The target was an anti-sigma factor antagonist from Streptomycetaceae: MHTLSVAITRQHDTVVLHPRGDVDHDSAPALTGVLEELDQSWRSLAVDLSSVPFMDSAGLHALLSLERRCRDRGVPLTLTGVGEQPGRLLELVGLAEFFTVAG

The starting antibody Fv, with its heavy (HC) and light (LC) chains each numbered sequentially, was: VH: EVQLVQSGAEVKKPGESLKISCKGSGYTSEYAQIGWVRQMPGKGLEWMGIIRPSKSSIRYSPSFQGQVTISADKSITTAYLQWSSLKASDTAMYYCARLDISPPGYTWHWGQGTLVTVSS VL: DIVMTQTPLSSPVTLGQPASISCRSSQSLVISENLTPLYWLQQRPGQPPRLLIYEASNRFSGVPDRFSGSGAGTDFTLKISRVEAEDVGVYYCMQTLQYPHTFGGGTKVEIK

The predicted pose of the binder on its target:
């Protein structure tokens, strides 16, 4: 049983993922798996991390997997609402500048 | 399994140039962070700098800024450390180290070392 | 720069007896409640550094359970519960909280 939920919203060609809860070893597949449920018409992906208080290395790998999927499709990935802990994790591992971060 | 293989030992004279390498294997490279560490004879370890190959982003420790050049080849996951003009004081063992962010944690893995000897 | 201070500089021990190595950082290494980028390395004579402990207290794969790491904030300890001959070498702590990354000065463990 995992405690992460992922809501999906869509605005024009942008899909926004709204994970709520920790993104860790048990829950990360729920985040990455959501792309399999989308049609192929979207042209931009955003991940709103404002409801994600904690990420571990599996959560980080999930974000990298999403970025790789976007890059393979030639569409941008943006992170928004990056909280204190996920932000410090990104800085620790040298990936703070790897992602496009808005807000 | 993450493997780091460094180029072989070097014997050089002062004023010569040198480029040594650290090749990674067994993983995807676009998120890798690779650093270089110096160990002078009989001394401890000191970080020289770090590079993220996918972005060619380099950070040098202050005492090494301008003294060496760190670079990488993204296509083959190889990092380099180079000198334009070696000094006798560059005689040391040089290690590369790489951050592995695979679950469950954040671990650093070490190359076997490259001995550089600079003498007249 | 974060300064890492190790004590003792040398730790001669009798085989089978414990050893304890201290590492103190000049500022807190805590990023979050469960994330402290503090590492312990072992360097046997003539060999490259080898990872023992990551994130202050986690034993790396293949490291014997006689090695344990503890501590938080600025004070960290590596313990070897029963020193064996193969444990001879120099031990380093290392922080990667910020650039430049820095090492402690090292602690030589040797059999007396």
């Amino acid at each position: 049983m995992h405690t992460l939920s992922v809501a999906i919203t869509r605005q024009h060609d942008t899909v926004v993922l709204h994970p709520r809860g920790d993104v860790d070893h048990d829950s990360a597949p729920a985040l990455t798996g959501v792309l399999e449920e989308l049609d192929q018409s979207w042209r931009s992906l955003a991940v709103d991390l404002s409801s994600v208080p904690f990420m571990d290395s599996a959560g980080l790998h999930a974000l990298l997997s999403l970025e790789r999927r976007c890059r393979d499709r030639g569409v941008p990935l943006t992170l928004t609402g990056v909280g204190e802990q996920p932000g410090r994790l990104l800085e620790l591992v040298g990936l703070a500048e790897f992602f496009t971060v808005a807000g | 399994e993450v493997q780091l293989v460094q180029s072989g030992a070097e014997v050089k004279k002062p004023g010569e140039s040198l480029k040594i390498s650290c090749k990674g294997s067994g993983y995807t490279s676009e998120y890798a962070q690779i650093g270089w560490v110096r160990q002078m004879p009989g001394k401890g370890l000191e970080w020289m700098g770090i590079i993220r190959p996918s972005k060619s982003s380099i950070r040098y420790s202050p005492s090494f800024q301008g003294q060496v050049t760190i670079s990488a080849d993204k296509s083959i996951t190889t990092a380099y450390l180079q000198w334009s003009s070696l000094k006798a004081s560059d005689t040391a063992m040089y290690y590369c180290a790489r951050l592995d962010i695979s679950p469950p944690g954040y671990t650093w893995h070490w190359g076997q070392g490259t001995l550089v000897t600079v003498s007249s | 720069d974060i300064v890492m201070t190790q004590t003792p500089l040398s730790s001669p021990v009798t085989l089978g007896q414990p050893a304890s190595i201290s590492c103190r950082s000049s500022q807190s290494l805590v990023i979050s409640e469960n994330l402290t980028p503090l590492y312990w390395l072992q360097q046997r004579p003539g060999q490259p550094p080898r990872l023992l402990i990551y994130e202050a207290s986690n034993r790396f794969s293949g490291v014997p359970d006689r090695f344990s790491g503890s501590g938080a904030g600025t004070d960290f300890t590596l313990k070897i519960s029963r020193v064996e001959a193969e444990d001879v070498g120099v031990y380093y702590c290392m922080q990667t909280l910020q650039y430049p990354h820095t090492f402690g000065g090292g602690t030589k463990v040797e059999i007396k």

Every structure and outcome here came from computational prediction, and none was measured at the bench.

The first mutant combined HC Glu30 to Arg with HC Leu99 to Ile. The glutamate, in CDR-H1, had formed a salt bridge with target Arg71, and the leucine, in CDR-H3, had rested against target Val93. The pair seemed to hurt predicted binding, so the starting design remained the template. No reliable pose emerged. Repulsion between the arginines was a plausible cause, though the swaps could not be judged separately.

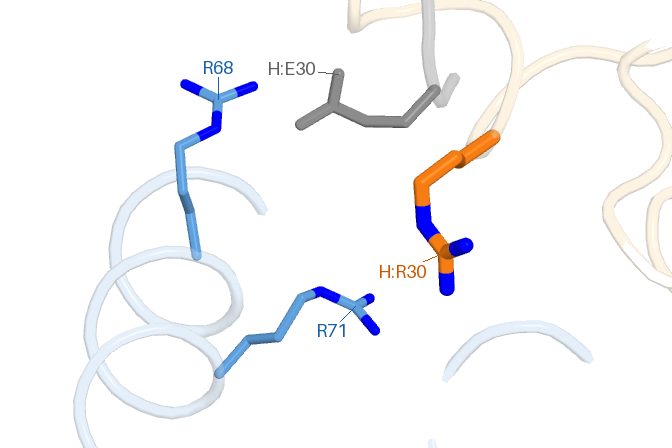
HC Glu30 to Arg near target Arg68 and Arg71, with the old side chain gray, the new one orange and target residues blue. Dashes in these pictures mark polar contacts in a single prediction; the text follows the consensus of the predictions, so the two can differ.

HC Ile101 to Ser changed a CDR-H3 residue that lay against target Leu60 and Val93. With this swap applied, binding was predicted to fall sharply. The antibody could not be placed with confidence, but a small polar serine was probably a poor cover for that hydrophobic patch.

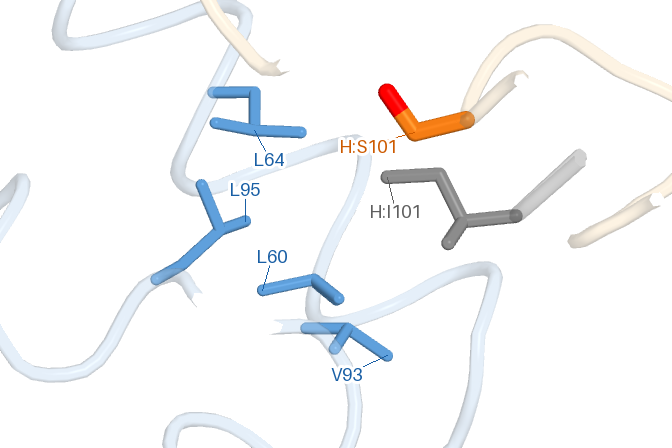
HC Ile101 to Ser with target Leu60, Leu64, Val93 and Leu95.

HC Leu99 to Lys replaced the leucine beside target Val93 with a long, charged side chain. Computed binding strength was far lower than for the template. The pose was uncertain; in these surroundings, the lysine may have paid more for shedding water than it recovered in polar contacts.

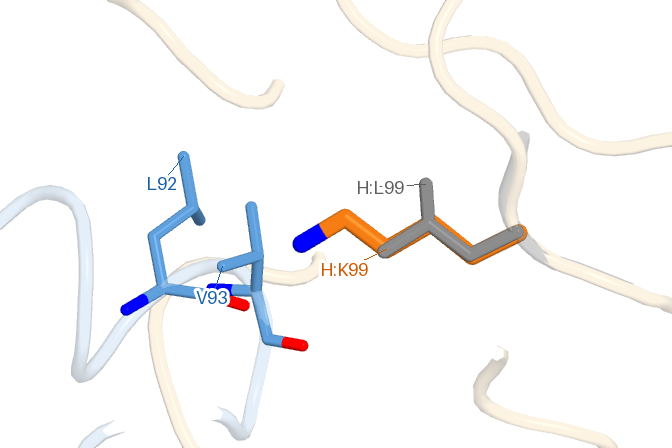
HC Leu99 to Lys, overlaid on the template's pose, with target Leu92 and Val93.

HC Ile101 to Tyr put an aromatic ring where isoleucine had met target Leu60 and Val93. Predicted binding moved steeply downward, and no convincing complex formed. Taken with the serine, this suggested that the patch suited a medium-sized aliphatic group and that extra bulk was no substitute.

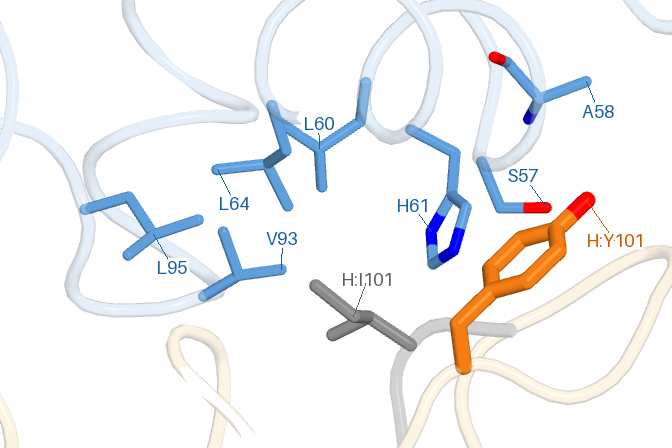
HC Ile101 to Tyr, overlaid on the template's pose, with target residues including Leu60, His61, Leu64 and Val93.

HC Ile101 to Thr came with HC Ser102 to Asn, changing both that isoleucine and a neighbor that only grazed target Ser57 and His61. When these entered the template, modelled binding declined severely. The geometry was unresolved. Threonine kept the branching of isoleucine with less hydrophobic surface, which may have mattered, although the asparagine could also have contributed.

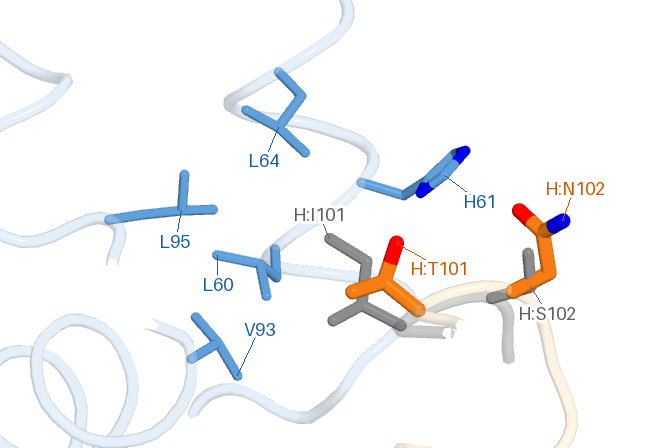
HC Ile101 to Thr and HC Ser102 to Asn, overlaid on the template's pose, with target Leu60, His61, Leu64, Val93 and Leu95.

HC Ser102 to Lys was paired with LC Pro37 to Met. The serine had brushed target Ser57 and His61, while the proline, in CDR-L1, had leaned on target Leu92. This mutant's predicted grip was looser than before. There was no trustworthy pose to explain it, though either longer side chain might have crowded the interface, and losing proline might have relaxed the loop.

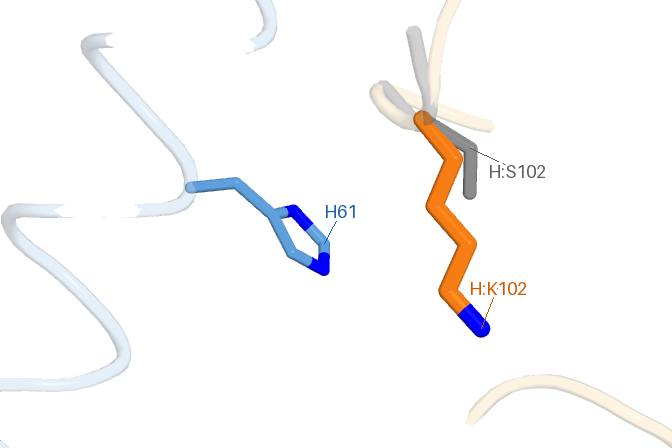
HC Ser102 to Lys, overlaid on the template's pose, with target His61.

HC Tyr31 to Leu and LC Leu35 to Trp altered the first CDR of each chain. The tyrosine had packed against target Leu64 and Phe98, and the leucine against target Leu92. Together the swaps appeared to weaken computed binding. The new contacts could not be assigned, but hydrophobicity alone seemed insufficient: the missing ring, the bulky indole or both may have spoiled the fit.

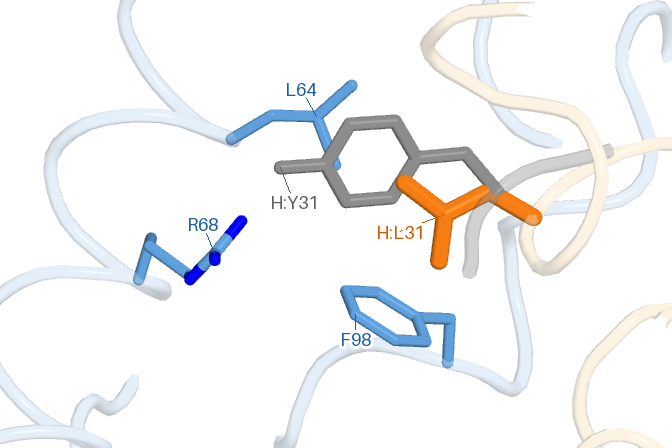
HC Tyr31 to Leu with target Leu64, Arg68 and Phe98.

HC Gln33 to Leu accompanied HC Tyr106 to Asp. The CDR-H1 glutamine had hydrogen-bonded to the backbone of target Val93. The CDR-H3 tyrosine had bonded to the backbone of target Ser57 and lain against target Ser57, Leu89 and Val93. With both applied, binding was expected to drop a long way. No dependable pose was found. Leucine could not replace the glutamine's hydrogen bond, and aspartate brought charge toward a greasy surface, so either could have been costly.

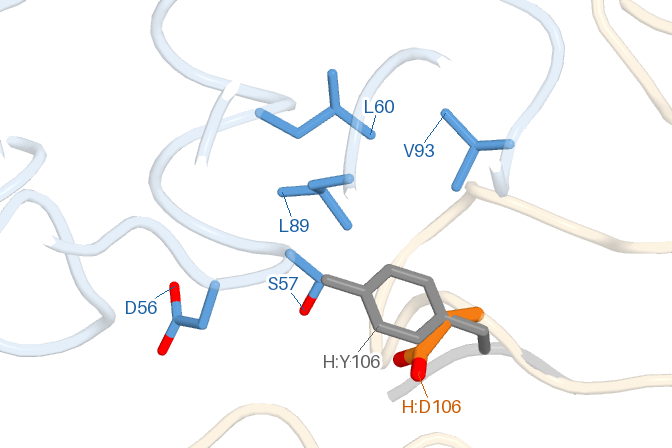
HC Tyr106 to Asp with target Asp56, Ser57, Leu60, Leu89 and Val93.

HC Lys55 to Val was made alongside LC Ile31 to Asp. The lysine, in CDR-H2, had no persistent partner, whereas the isoleucine, in CDR-L1, sat on target Arg88 and Leu92. Predicted affinity was lower than for the template, which was still the starting design. The placement was doubtful, but lost hydrophobic cover over target Leu92 may have outweighed any attraction between the aspartate and target Arg88. A contribution from the valine could not be excluded.

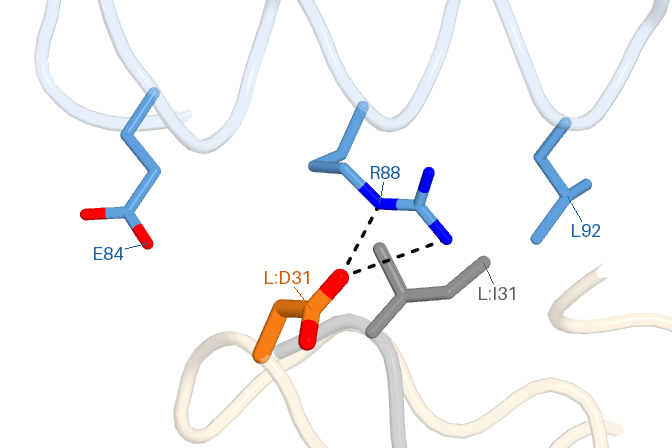
LC Ile31 to Asp with target Glu84, Arg88 and Leu92.

HC Arg52 to Leu was combined with HC Tyr106 to Ile. The CDR-H2 arginine had lain over target Gly94, and the tyrosine had engaged target Ser57, Leu89 and Val93. Predicted binding moved upward, and this mutant became the template. HC Leu52 only skimmed target Gly94, HC Ile106 kept just the packing against target Val93, and LC Ser32 now reached target Gln85. The tyrosine's hydrogen bond was evidently dispensable here. Smaller aliphatic side chains may have let the loops settle, but the contacts did not clearly explain the gain or assign it to either swap.

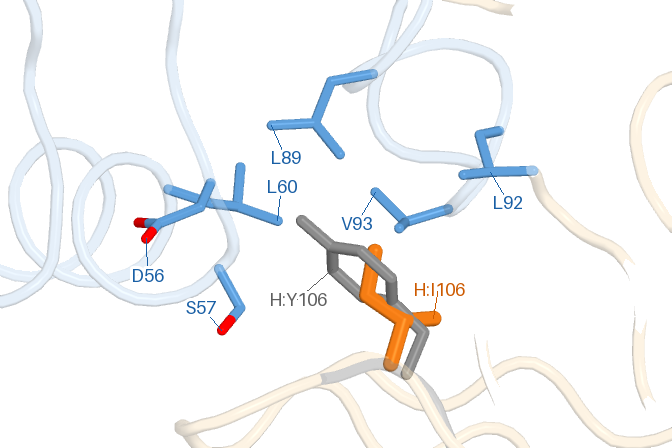
HC Tyr106 to Ile with target residues including Ser57, Leu89 and Val93.

HC Ile101 to Thr was then made alone, in a template where the isoleucine touched target Leu60, Leu64 and Val93. On its introduction, computed binding declined. Threonine still met target Leu60 and Val93 but no longer reached Leu64, consistent with a preference for the longer, fully nonpolar side chain.

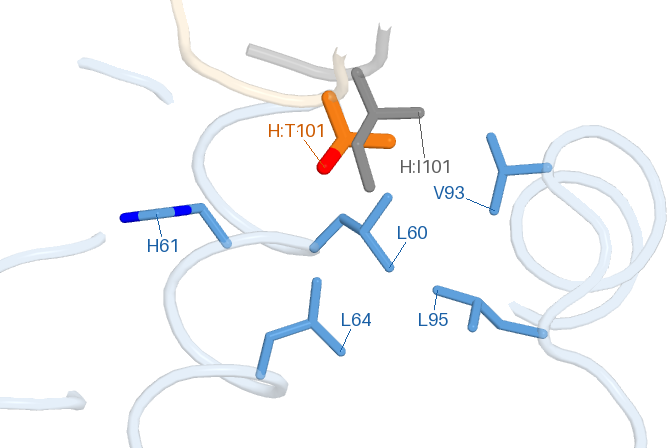
HC Ile101 to Thr with target Leu60, His61, Leu64, Val93 and Leu95.

LC Ile31 to Phe enlarged the residue lying on target Arg88 and Leu92. The modelled grip was tighter than before, and the swap was carried forward. Phenylalanine kept those partners, added target Leu89 and made a backbone hydrogen bond to target Arg88. The ring probably covered this helix face more fully. Elsewhere, HC Glu30, Tyr31 and Gln33 gained packing against target Arg71, Leu95 and Gly94, respectively, while HC Tyr31 lost a hydrogen bond to target Arg71 and LC Ser32 left target Gln85.

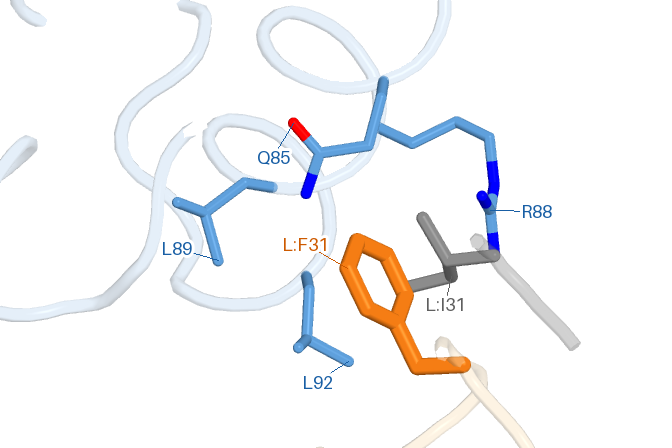
LC Ile31 to Phe with target Gln85, Arg88, Leu89 and Leu92.

HC Leu99 to Lys was made on this updated template, where the leucine still rested on target Val93. The swap seemed to help predicted binding and was kept. Lysine hydrogen-bonded to the backbone of target Val93, at the end of a helix, where exposed carbonyls commonly welcome a positive donor. HC Ser57 gained packing against target Glu97, and HC Ile101 gained a backbone hydrogen bond to target His61 while losing its packing against target Leu60 and Leu64. HC Leu52 also lost contact with target Leu95. The same swap had fared very badly in the starting design, so the intervening changes had presumably given the amine a workable approach to the backbone.

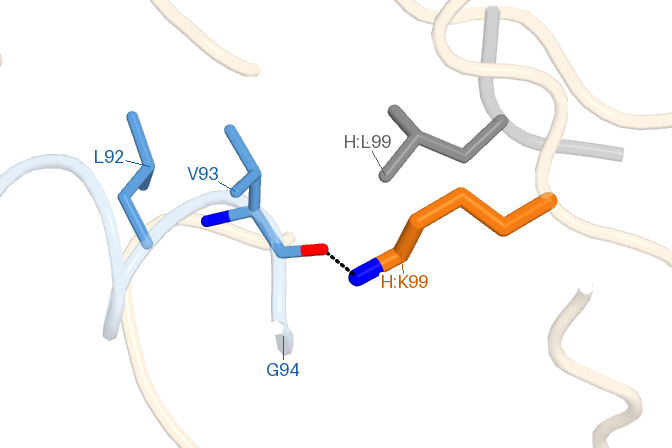
HC Leu99 to Lys with target Leu92, Val93 and Gly94.

HC Arg59 to Tyr changed a CDR-H2 residue that formed a salt bridge with target Glu91. With tyrosine in place, binding was predicted to go down steeply. The ring found no lasting partner. HC Leu52 and Lys55 came off target Phe98, and HC Tyr31 came off target Leu95, although HC Leu52, Pro53 and Ile101 picked up target Gly94, Phe98 and Leu64, respectively. The salt bridge had probably helped position the loop as well as supplying attraction.

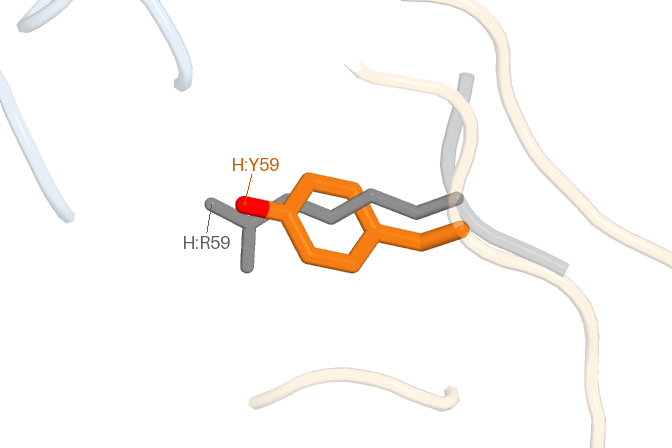
HC Arg59 to Tyr, with the template overlaid on the mutant's pose and no target residue near enough to draw.

HC Lys55 to Met came with HC Pro103 to Tyr. In this template the lysine lay against target Phe98, and the CDR-H3 proline against target His61. Computed binding strength was far below the template's. The antibody adopted a different pose, with methionine against target Leu64 and making a backbone hydrogen bond to target Arg68, while tyrosine had no stable contact. Losing the proline's constraint on CDR-H3 may have prompted the shift, but neither swap was tested alone.

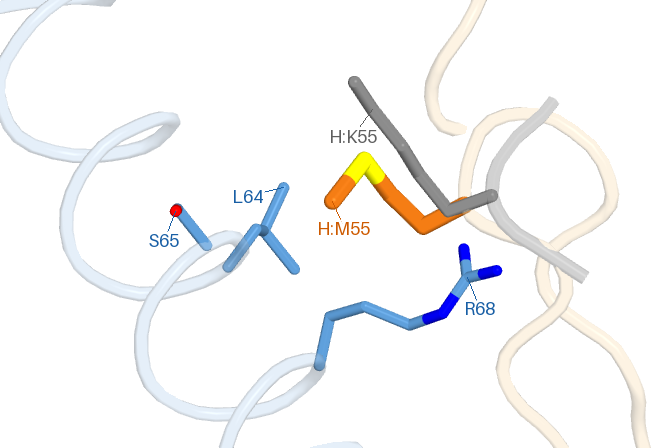
HC Lys55 to Met, with the template overlaid on the mutant's pose, near target Leu64, Ser65 and Arg68.

HC Ser102 to Lys was paired with LC Phe31 to Tyr. The serine had just brushed target His61, and the phenylalanine had covered target Arg88, Leu89 and Leu92. The predicted direction for binding was downward. Lysine likewise only grazed target His61. Tyrosine kept the ring's packing and added hydrogen bonds to target Gln85 and to the backbone of target Gln85 and Leu89, but HC Ile101 lost its backbone bond to target His61. The new bonds may not have repaid the cost of burying a hydroxyl, or the lysine may have disturbed CDR-H3.

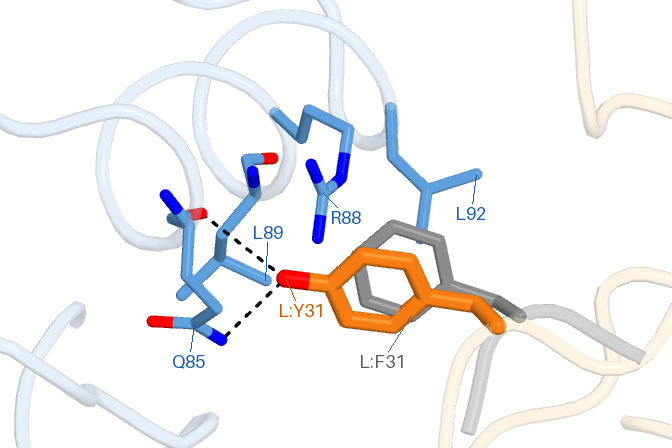
LC Phe31 to Tyr with target Gln85, Arg88, Leu89 and Leu92.

HC Glu30 to Phe and HC Lys55 to His changed residues that both touched target Phe98, with the glutamate also lying against target Arg71. When they were introduced, modelled binding declined. Phenylalanine retained only target Arg71, histidine made no consistent contact, and HC Ser57 lost its packing against target Glu97. The flexible original side chains probably fitted around target Phe98 more readily than rings did, though their separate roles remained unclear.

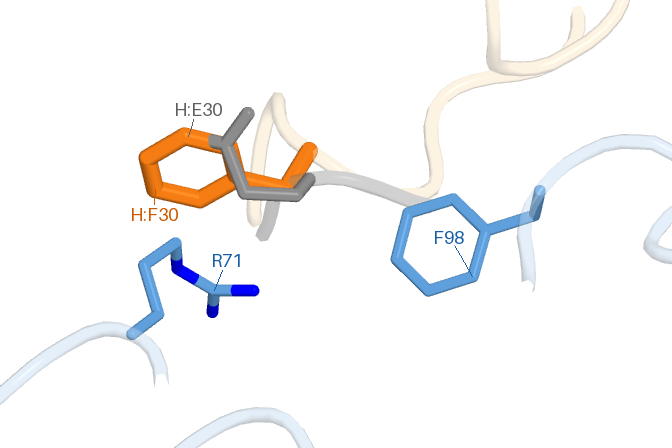
HC Glu30 to Phe with target Arg71 and Phe98.

HC Ser57 to Glu replaced a CDR-H2 serine that both touched and hydrogen-bonded to target Glu97. The predicted grip was looser than before. Glutamate still lay against target Glu97, but the hydrogen bond had given way to neighboring negative charges, which most likely repelled each other.

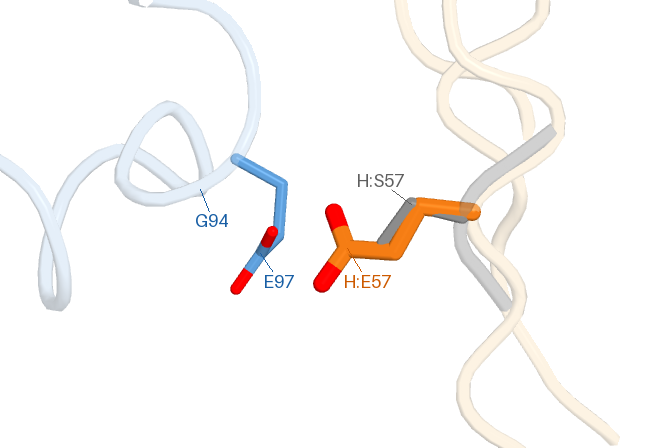
HC Ser57 to Glu with target Gly94 and Glu97.

The best design in the series carried HC Arg52 to Leu, HC Leu99 to Lys, HC Tyr106 to Ile and LC Ile31 to Phe. It ranked far above the start in predicted binding, with a confidently modelled interface, and its sequence was: VH: EVQLVQSGAEVKKPGESLKISCKGSGYTSEYAQIGWVRQMPGKGLEWMGIILPSKSSIRYSPSFQGQVTISADKSITTAYLQWSSLKASDTAMYYCARKDISPPGITWHWGQGTLVTVSS VL: DIVMTQTPLSSPVTLGQPASISCRSSQSLVFSENLTPLYWLQQRPGQPPRLLIYEASNRFSGVPDRFSGSGAGTDFTLKISRVEAEDVGVYYCMQTLQYPHTFGGGTKVEIK

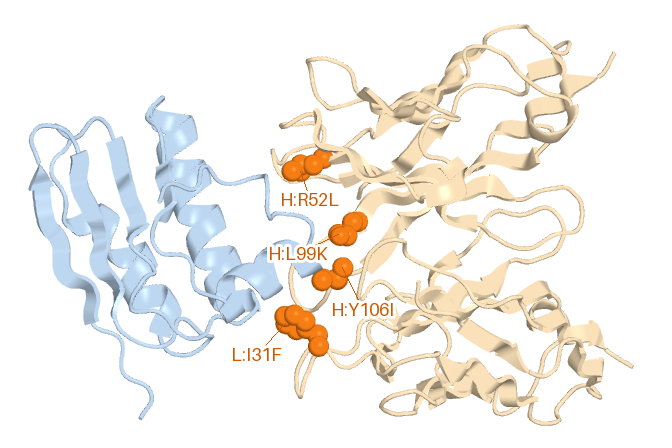
The whole final complex, with the target pale blue, the binder pale orange and side chains that differ from the start as orange spheres.

Overall, the predictions favored a binder that covered the target's exposed hydrophobic residues and placed polar groups precisely around them. The helix face bearing target Arg88, Leu89 and Leu92 was best served by the nonpolar ring of LC Phe31, with LC Leu35 alongside. Target Leu64, Leu95 and Phe98 took the ring of HC Tyr31, while HC Glu30, Leu52 and Lys55 also gathered around target Phe98. The backbone of target Val93 accepted hydrogen bonds from HC Gln33 and Lys99, although lysine was favored only in the template that already had HC Leu52, HC Ile106 and LC Phe31. Target Glu91 called for the positive charge of HC Arg59, and target Glu97 for a small neutral donor such as HC Ser57. Near target His61, the preferred designs kept HC Ile101 and Pro103.

The predictions argued against a small polar residue or tyrosine at HC 101, an acid facing target Glu97, and loss of the salt bridge to target Glu91. More tentatively, since these came only in paired swaps, they disfavored an acid at LC 31, longer side chains at HC 102, and arginine or phenylalanine at HC 30.